# Reading a Minibinder's Interface with an S9 Peptidase Domain

The target comes from a Chloroflexota protein containing a peptidase S9 prolyl oligopeptidase catalytic domain. Its site is a β-strand flanked by helices with many hydrophobic side chains.

Target sequence: MYSGLCLSIKGYADLKDVLAGAEFLKGLDYVDADNLGITGTSYGGIMSMCAVCFAPGSFQAAAPMSGYADWPELRHEVELRHLKLMDHEFGPYEQNSEAWRRSSPIYTVGNATTPCFVLHGEGDEPRSNASRAFVHRMRQHYKTVRYKTYLNEGYYVRSTENLRQMFTDVADFFDYYLKG

Starting minibinder, 67 residues: MKKSEGNIYSIKIGGQFILVFNRNSKPESEEYIIKFGEKEIEIRGVTVPSTKDEIFETMLKLSKEIL

Co-folded model of the target and the binder:
């Protein structure tokens, strides 16, 4: 079933699947349903941004790592295989540009209510530029958002020093916003 | 500033992961498999001890599963 809420790639989950997992967790008697945070890298970063924009209230804090939020812009930066999957999902861009934009988190930041901490390797251009654009758009809409880049890192943060700093930063962010 | 407990859940869907944090926790690891439509969602919870080094090590371990 097509989600219509965010990017769906064959063999990968979409936002509805993520929300189903979150709803299961919220039903556990030892889970505080009002204090969930979401994070992840790449796919998880994309889903974190989608949750903030398309499912406000589902999580109380979000820390997207190496995410992306603008599907029209993503067309210029992905391999042909991914382009074909996106065209299949949304229809060819030239005839379906509204569907591509409507499904992109960056065009729905006005709905966001969740504090968001965006993290990216500084050397992962253009994806790092995409994170910066998302942050800028969130700030234009007066949303609570932080942004941090990690020097000398590409698509994945790999140095032990930067990984420690990044995970500590995320843990501190969640410690501040997720009340027990 | 740091709380003494929390859980990190990895949610695996179709070979992809997200991580979910929750401040209210159970002290032991747990695993669930649930079905949603035609998909299986695997959820694995790991209790996060209270120090930043322990949080870092837990997140590093989980991130290697998704990298």
């Amino acid at each position: 079933m097509y989600s219509g809420l965010c990017l769906s790639i064959k063999g990968y989950a979409d936002l509805k699947d993520v929300l189903a997992g979150a709803e299961f967790l919220k039903g556990l008697d030892y889970v505080d349903a009002d204090n969930l945070g979401i994070t992840g890298t790449s796919y998880g970063g994309i889903m974190s941004m989608c949750a903030v924009c398309f499912a406000p209230g589902s999580f109380q804090a979000a820390a997207p790592m190496s995410g992306y939020a603008d599907w029209p812009e993503l067309r210029h930066e992905v391999e042909l295989r991914h382009l074909k999957l996106m065209d299949h999902e949304f229809g060819p861009y030239e005839q379906n540009s509204e569907a591509w934009r409507r499904s992109s988190p960056i065009y729905t930041v006005g709905n966001a209510t969740t504090p968001c901490f965006v993290l990216h390797g500084e050397g992962d251009e253009p994806r790092s530029n995409a994170s910066r654009a998302f942050v800028h758009r969130m700030r234009q809409h007066y949303k609570t958002v932080r942004y941090k880049t990690y020097l000398n890192e590409g698509y994945y943060v790999r140095s032990t020093e930067n990984l420690r700093q990044m995970f500590t930063d995320v843990a501190d962010f969640f410690d501040y916003y997720l009340k027990g | 500033m740091k709380k003494s407990e929390g859980n990190i859940y990895s949610i695996k869907i179709g070979g992809q992961f997200i991580l979910v944090f929750n401040r209210n926790s159970k002290p032991e690891s747990e695993e669930y498999i649930i079905k949603f439509g035609e998909k299986e969602i695997e959820i694995r919870g790991v209790t996060v001890p209270s120090t930043k080094d322990e949080i870092f090590e837990t997140m590093l371990k989980l991130s290697k599963e998704i990298l």

The binder's second strand pairs with the target's backbone at G37 and T39. Its sheet covers target F24 and L25, and its helix lies against target F167.

All structures and outcomes here are computed, with none measured experimentally. Each candidate is made from, and compared with, the best so far, called the working design.

## 1. N24Y/S25Q

In a binder loop, N24 rests on target D32 and S25 grazes target Y30. How would N24Y/S25Q change the binder's engagement with the target?

Prediction: It weakens engagement. The binder cannot be placed reliably, so no contacts show which mutation is responsible.

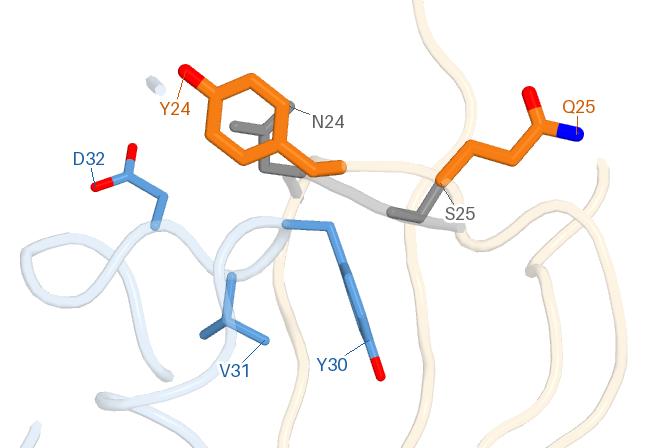
N24Y/S25Q near target Y30, V31 and D32, with old side chains gray, new ones orange and target residues blue. Only one of the repeated predictions is pictured each time, with dashes for its possible hydrogen bonds; the text follows the consensus of the predictions, so the two can differ.

## 2. Y9L/Y32F

In the binder's sheet, Y9 touches target L25, while Y32 lies against target F24 and L28 and hydrogen-bonds to Y30. What happens to binding when the binder carries Y9L/Y32F?

Prediction: Binding probably deteriorates. No dependable complex emerges. Losing either the ring at 9 or the hydroxyl at 32 could be to blame.

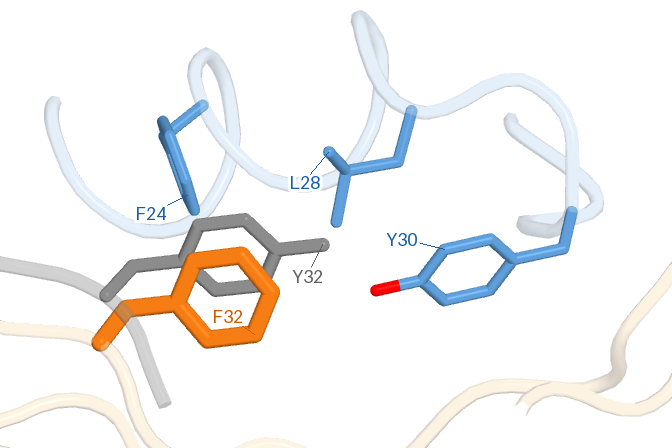
Y32F beside target F24, L28 and Y30.

## 3. Y9S

Now binder Y9, the first-strand partner of target L25, changes alone. Can you tell me whether Y9S improves or worsens binding?

Prediction: Worsens it. The binder's placement becomes uncertain. Serine is probably too small and polar to cover this hydrophobic patch.

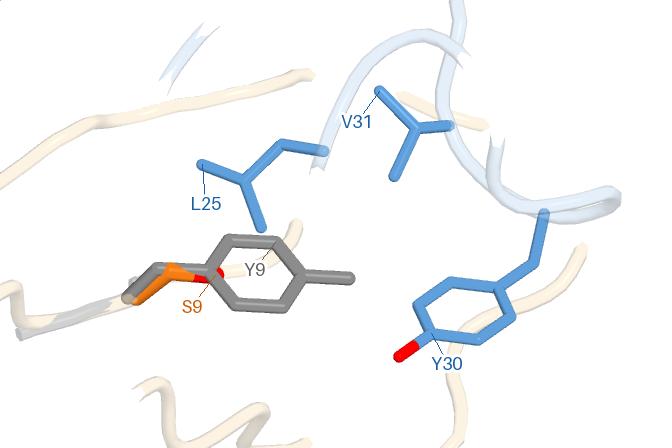
Y9S beside target L25, Y30 and V31.

## 4. L60M

On the binder's helix, L60 leans on target F167. How would L60M change engagement?

Prediction: It leaves engagement about the same. Methionine reaches target L163 as well as F167, but one flexible hydrophobic chain seems to serve much like another. Leucine stays.

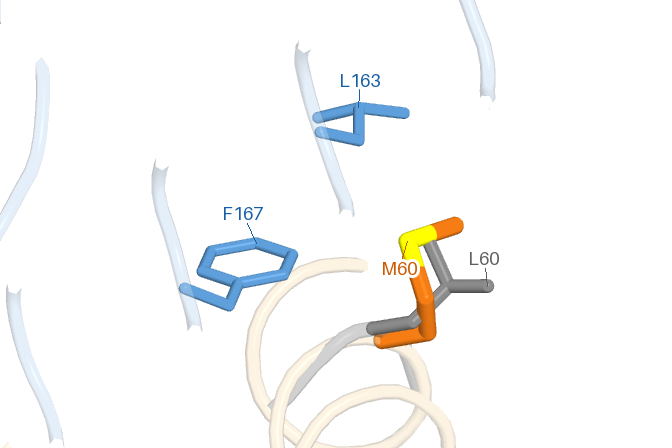
L60M with target L163 and F167.

## 5. N22H

Binder N22, ending the second strand, touches target V31 and hydrogen-bonds to the backbone of target D32 and N35. What happens to binding with N22H?

Prediction: Binding probably deteriorates. There is no trustworthy bound arrangement to inspect, but a histidine ring may be unable to reproduce the amide's hydrogen-bond geometry.

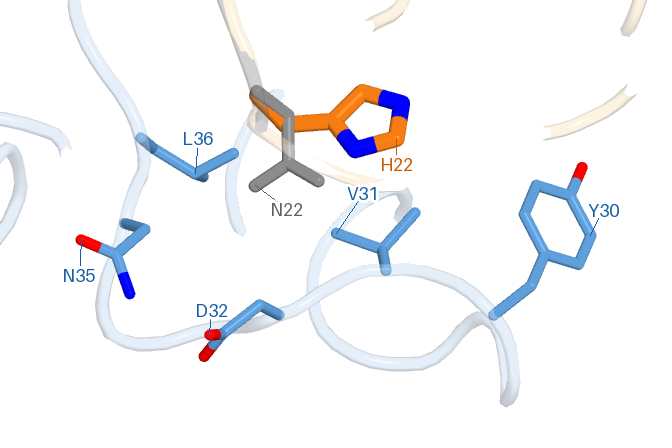
N22H among target Y30, V31, D32, N35 and L36.

## 6. F17Y/L60I

Binder F17, in the second strand, skims target Y43 and G44, and binder L60 meets target F167. Does F17Y/L60I improve or worsen binding?

Prediction: Neither; it looks neutral. Y17 remains peripheral, I60 contacts target L163 and F167, and binder F21 picks up target L178. These conservative mutations seem to alter little, and neither is kept.

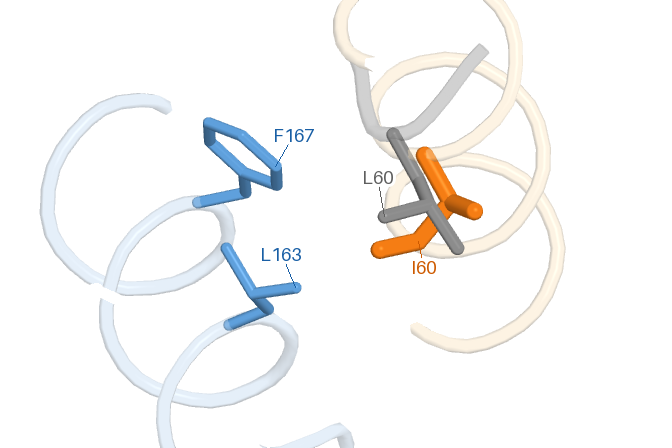
L60I with target L163 and F167.

## 7. G14S

Binder G14 sits in the loop before the second strand, just brushing target G11. How would G14S change engagement?

Prediction: It weakens engagement. The complex is too uncertain to read. Glycine allows backbone angles that strain other residues, and this turn may need them.

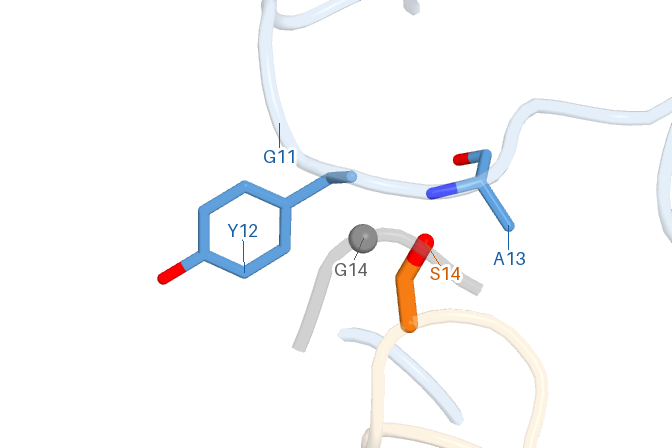
G14S near target G11, Y12 and A13.

## 8. Q16A

Early in the second strand, binder Q16 lies against target Y12 and Y43. What happens to binding when the binder carries Q16A?

Prediction: Binding probably deteriorates. No convincing placement is found. Alanine presumably lacks the reach to cover the neighboring aromatic surface.

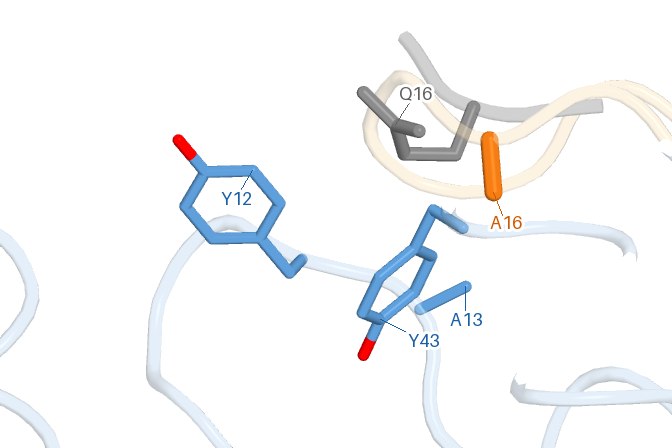
Q16A near target Y12, A13 and Y43.

## 9. K2M

Near the binder's N-terminus, K2 has no lasting target contact. Can you tell me whether K2M improves or worsens binding?

Prediction: Neither; it looks neutral. Methionine only grazes target D175, probably burying little surface. Binder I18 and I43 gain target M47 and G21, respectively, without evident benefit. The starting sequence remains the working design.

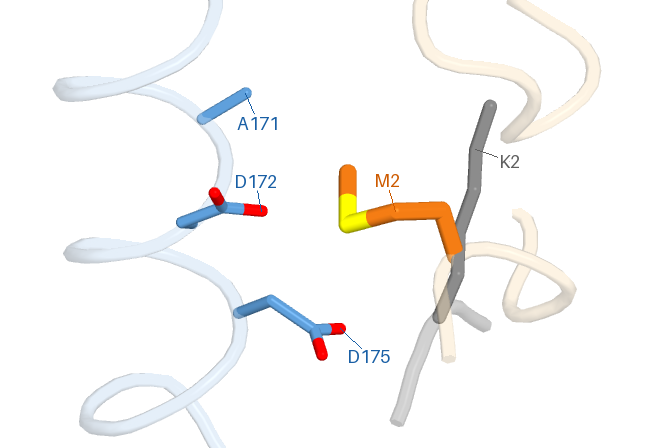
K2M near target A171, D172 and D175.

## 10. I18V

Binder I18, on the pairing strand, nestles against target V18 and I38. How would I18V change engagement?

Prediction: It strengthens engagement. The new valine contacts target V18, Y43 and M47. Binder I11 gains target L25 and binder I43 gains target G21, while binder Q16 loses target Y12. Trimming a carbon may let the sheet settle closer. I18V enters the working design.

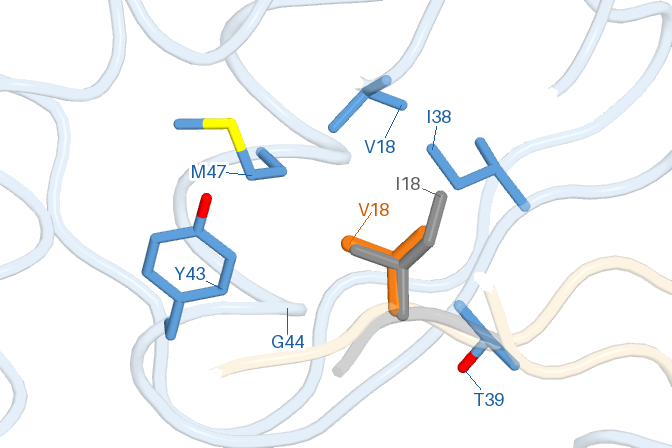
I18V among target V18, I38, T39, Y43, G44 and M47.

## 11. F17P

Next door, binder F17 still makes only glancing contact with target Y43 and G44. What happens to binding with F17P?

Prediction: Binding probably improves, and by a large margin. Proline touches the same residues just as lightly, and binder M59 gains target V170, which hardly explains so much. Since tyrosine brings no evident gain here, proline's backbone restraint may be what counts, holding the strand in a shape suited to pairing. F17P is kept.

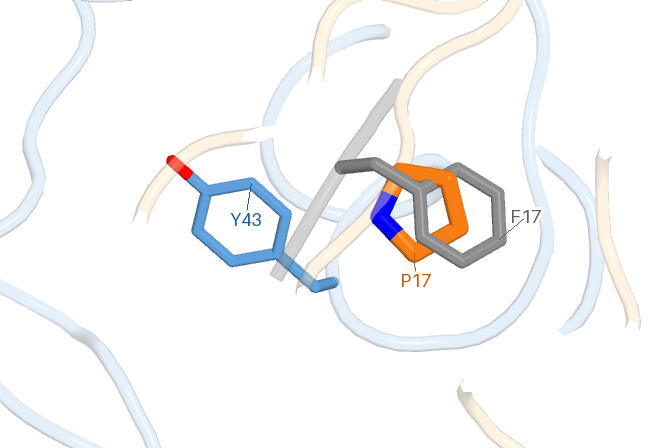
F17P beside target Y43.

## 12. I34P/L60F

Binder I34, in the third strand, rests on target F24, while binder L60 now only skims target L163 and F167. Does I34P/L60F improve or worsen binding?

Prediction: Worsens it. P34 retains target F24 and F60 presses against target L163 and F167, but binder F36 loses target K16 and D17. Proline, lacking a backbone NH, may distort this strand, although the bulk of F60 could also be at fault.

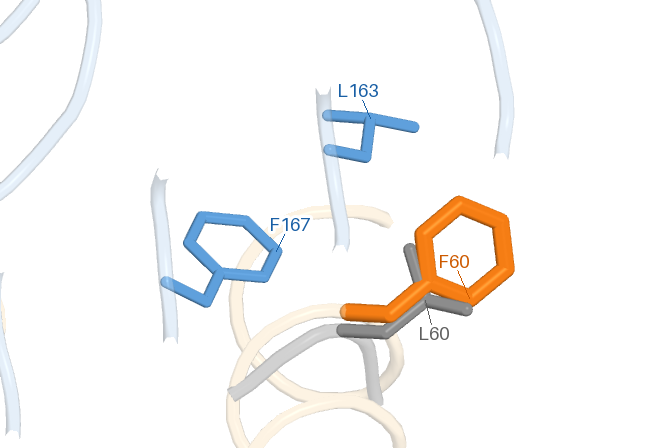
L60F with target L163 and F167.

## 13. K2I/I43F

Binder K2 now brushes target D175, and binder I43, in the fourth strand, fits against target G21, F24 and L25. How would K2I/I43F change engagement?

Prediction: It weakens engagement greatly. I2 reaches target A171, while F43 keeps target F24 and L25 but loses G21. Binder Y32, F36 and M59 lose target L28, K16 and V170, respectively. An oversized ring may wedge the sheet away, though neither mutation is tested alone.

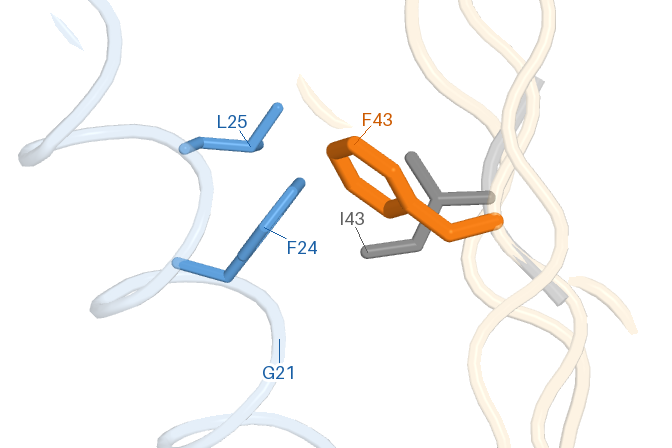
I43F against target G21, F24 and L25.

## 14. F21H/I66V

Binder F21 pairs its backbone with target G37 and contacts target T39, A171 and F174. Binder I66, ending the helix, grazes target Y156. What happens to binding with F21H/I66V?

Prediction: Binding probably deteriorates. H21 keeps the backbone bond and target F174 but loses T39 and A171, and V66 has no persistent partner. Reduced hydrophobic packing may outweigh the hydrogen bonds that binder R23 gains to the target's backbone.

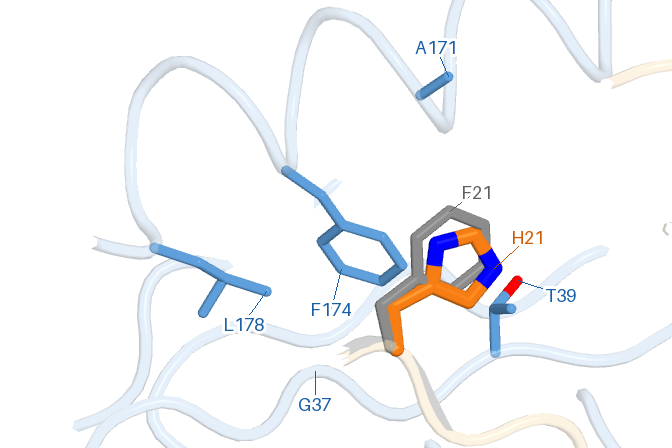
F21H among target G37, T39, A171, F174 and L178.

## 15. K26M/S63G

The binder's loop residue K26 lightly touches target Y30, as its helix residue S63 does target F167. Can you tell me whether K26M/S63G improves or worsens binding?

Prediction: Worsens it. M26 settles onto target Y30, but G63 has no stable contact, and binder F21 trades target T39 for L178. Glycine may loosen the helix, though its effect cannot be separated from that of K26M.

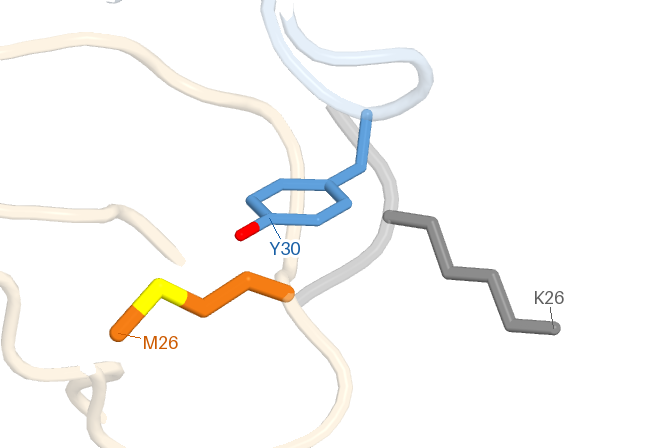
K26M beside target Y30, with the old binder overlaid on the new pose.

## 16. Q16K/S63L

Binder Q16 lies on target Y43, and binder S63 scarcely reaches target F167. How would Q16K/S63L change engagement?

Prediction: It strengthens engagement. The lysine retains target Y43, and the leucine contacts target T41 and F167. Binder L67 gains target L163, while binder M59 loses target V170. Leucine plausibly fills space that serine leaves open, while lysine preserves a long reach. Either could supply the gain, and both are kept.

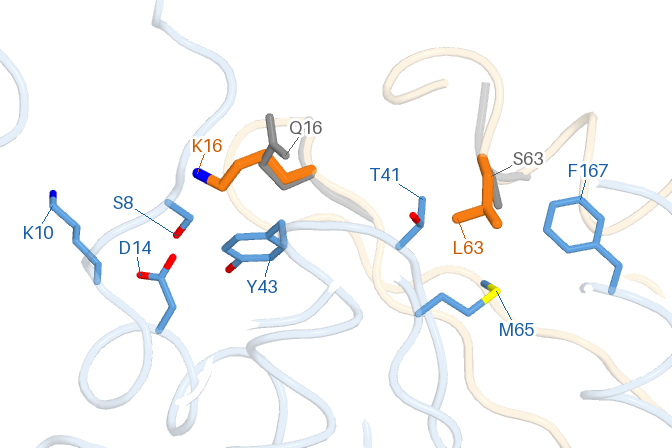
Q16K/S63L with target S8, K10, D14, T41, Y43, M65 and F167.

## 17. Y9F/T51D

Binder Y9 now contacts target L25 and V31, while the binder's loop residue T51 has no regular partner. What happens to binding with Y9F/T51D?

Prediction: Binding probably improves. F9 adds target Y30, D51 stays off the interface, and binder L67 loses target L163. A ring without a hydroxyl may suit this hydrophobic patch, or aspartate may stabilize the start of the binder's helix. Both mutations join the working design.

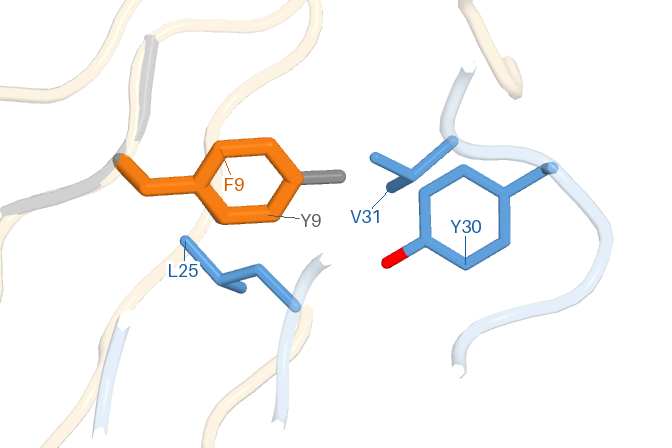
Y9F beside target L25, Y30 and V31.

## 18. N22S

Binder N22 sits against target V31 and L36, still hydrogen-bonded to the backbone of target D32 and N35. Does N22S improve or worsen binding?

Prediction: Worsens it. Serine only brushes those residues and loses the hydrogen bonds, and added packing elsewhere does not compensate. Since histidine also fares poorly, this loop seems to need asparagine's particular length and shape.

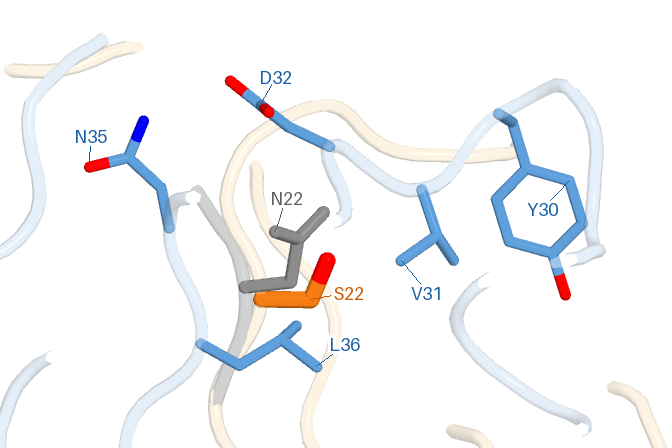
N22S among target Y30, V31, D32, N35 and L36.

## What this target wants

The best design is candidate 17, carrying Y9F/Q16K/F17P/I18V/T51D/S63L, and it is predicted to bind far better than the start.

Final sequence: MKKSEGNIFSIKIGGKPVLVFNRNSKPESEEYIIKFGEKEIEIRGVTVPSDKDEIFETMLKLLKEIL

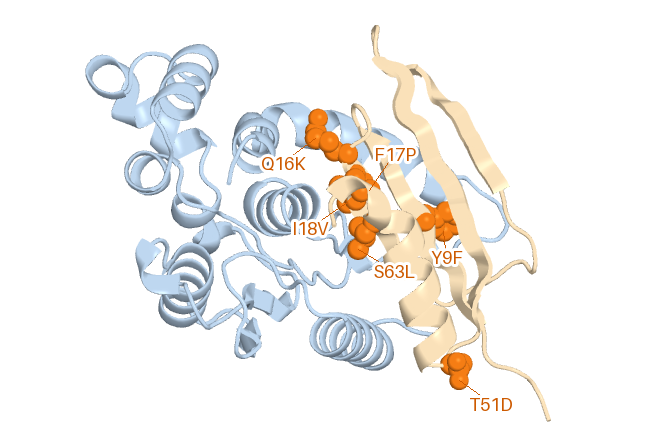
The final complex, with the target pale blue, the binder pale orange and side chains that differ from the start as orange spheres.

The predictions favor a binder strand whose L19 and F21 pair with target T39 and G37. Along it, the clearest preferences are proline at 17, a compact valine at 18 and asparagine at 22 to bond with the target's loop backbone. Glycine suits the preceding turn at 14, and a long side chain at 16 covers target Y43.

On either side, they favor hydrophobic packing of the appropriate size. Binder F9, I11, Y32, I34 and I43 cover the region around target F24 and L25, binder F21 meets target F174, and binder F56, M59, L60 and L63 surround target F167. Salt bridges from binder K39 and D53 to target D17 and R164 border this surface. Support for binder F9, K16, D51 and L63 comes only from paired mutations, and position 60 tolerates methionine or isoleucine.

The predictions argue against small side chains at binder positions 9 and 16, and against replacing G14 or N22. Less certainly, because the mutations come in pairs, they also disfavor histidine at 21, proline at 34, an aromatic ring at 43 and glycine at 63.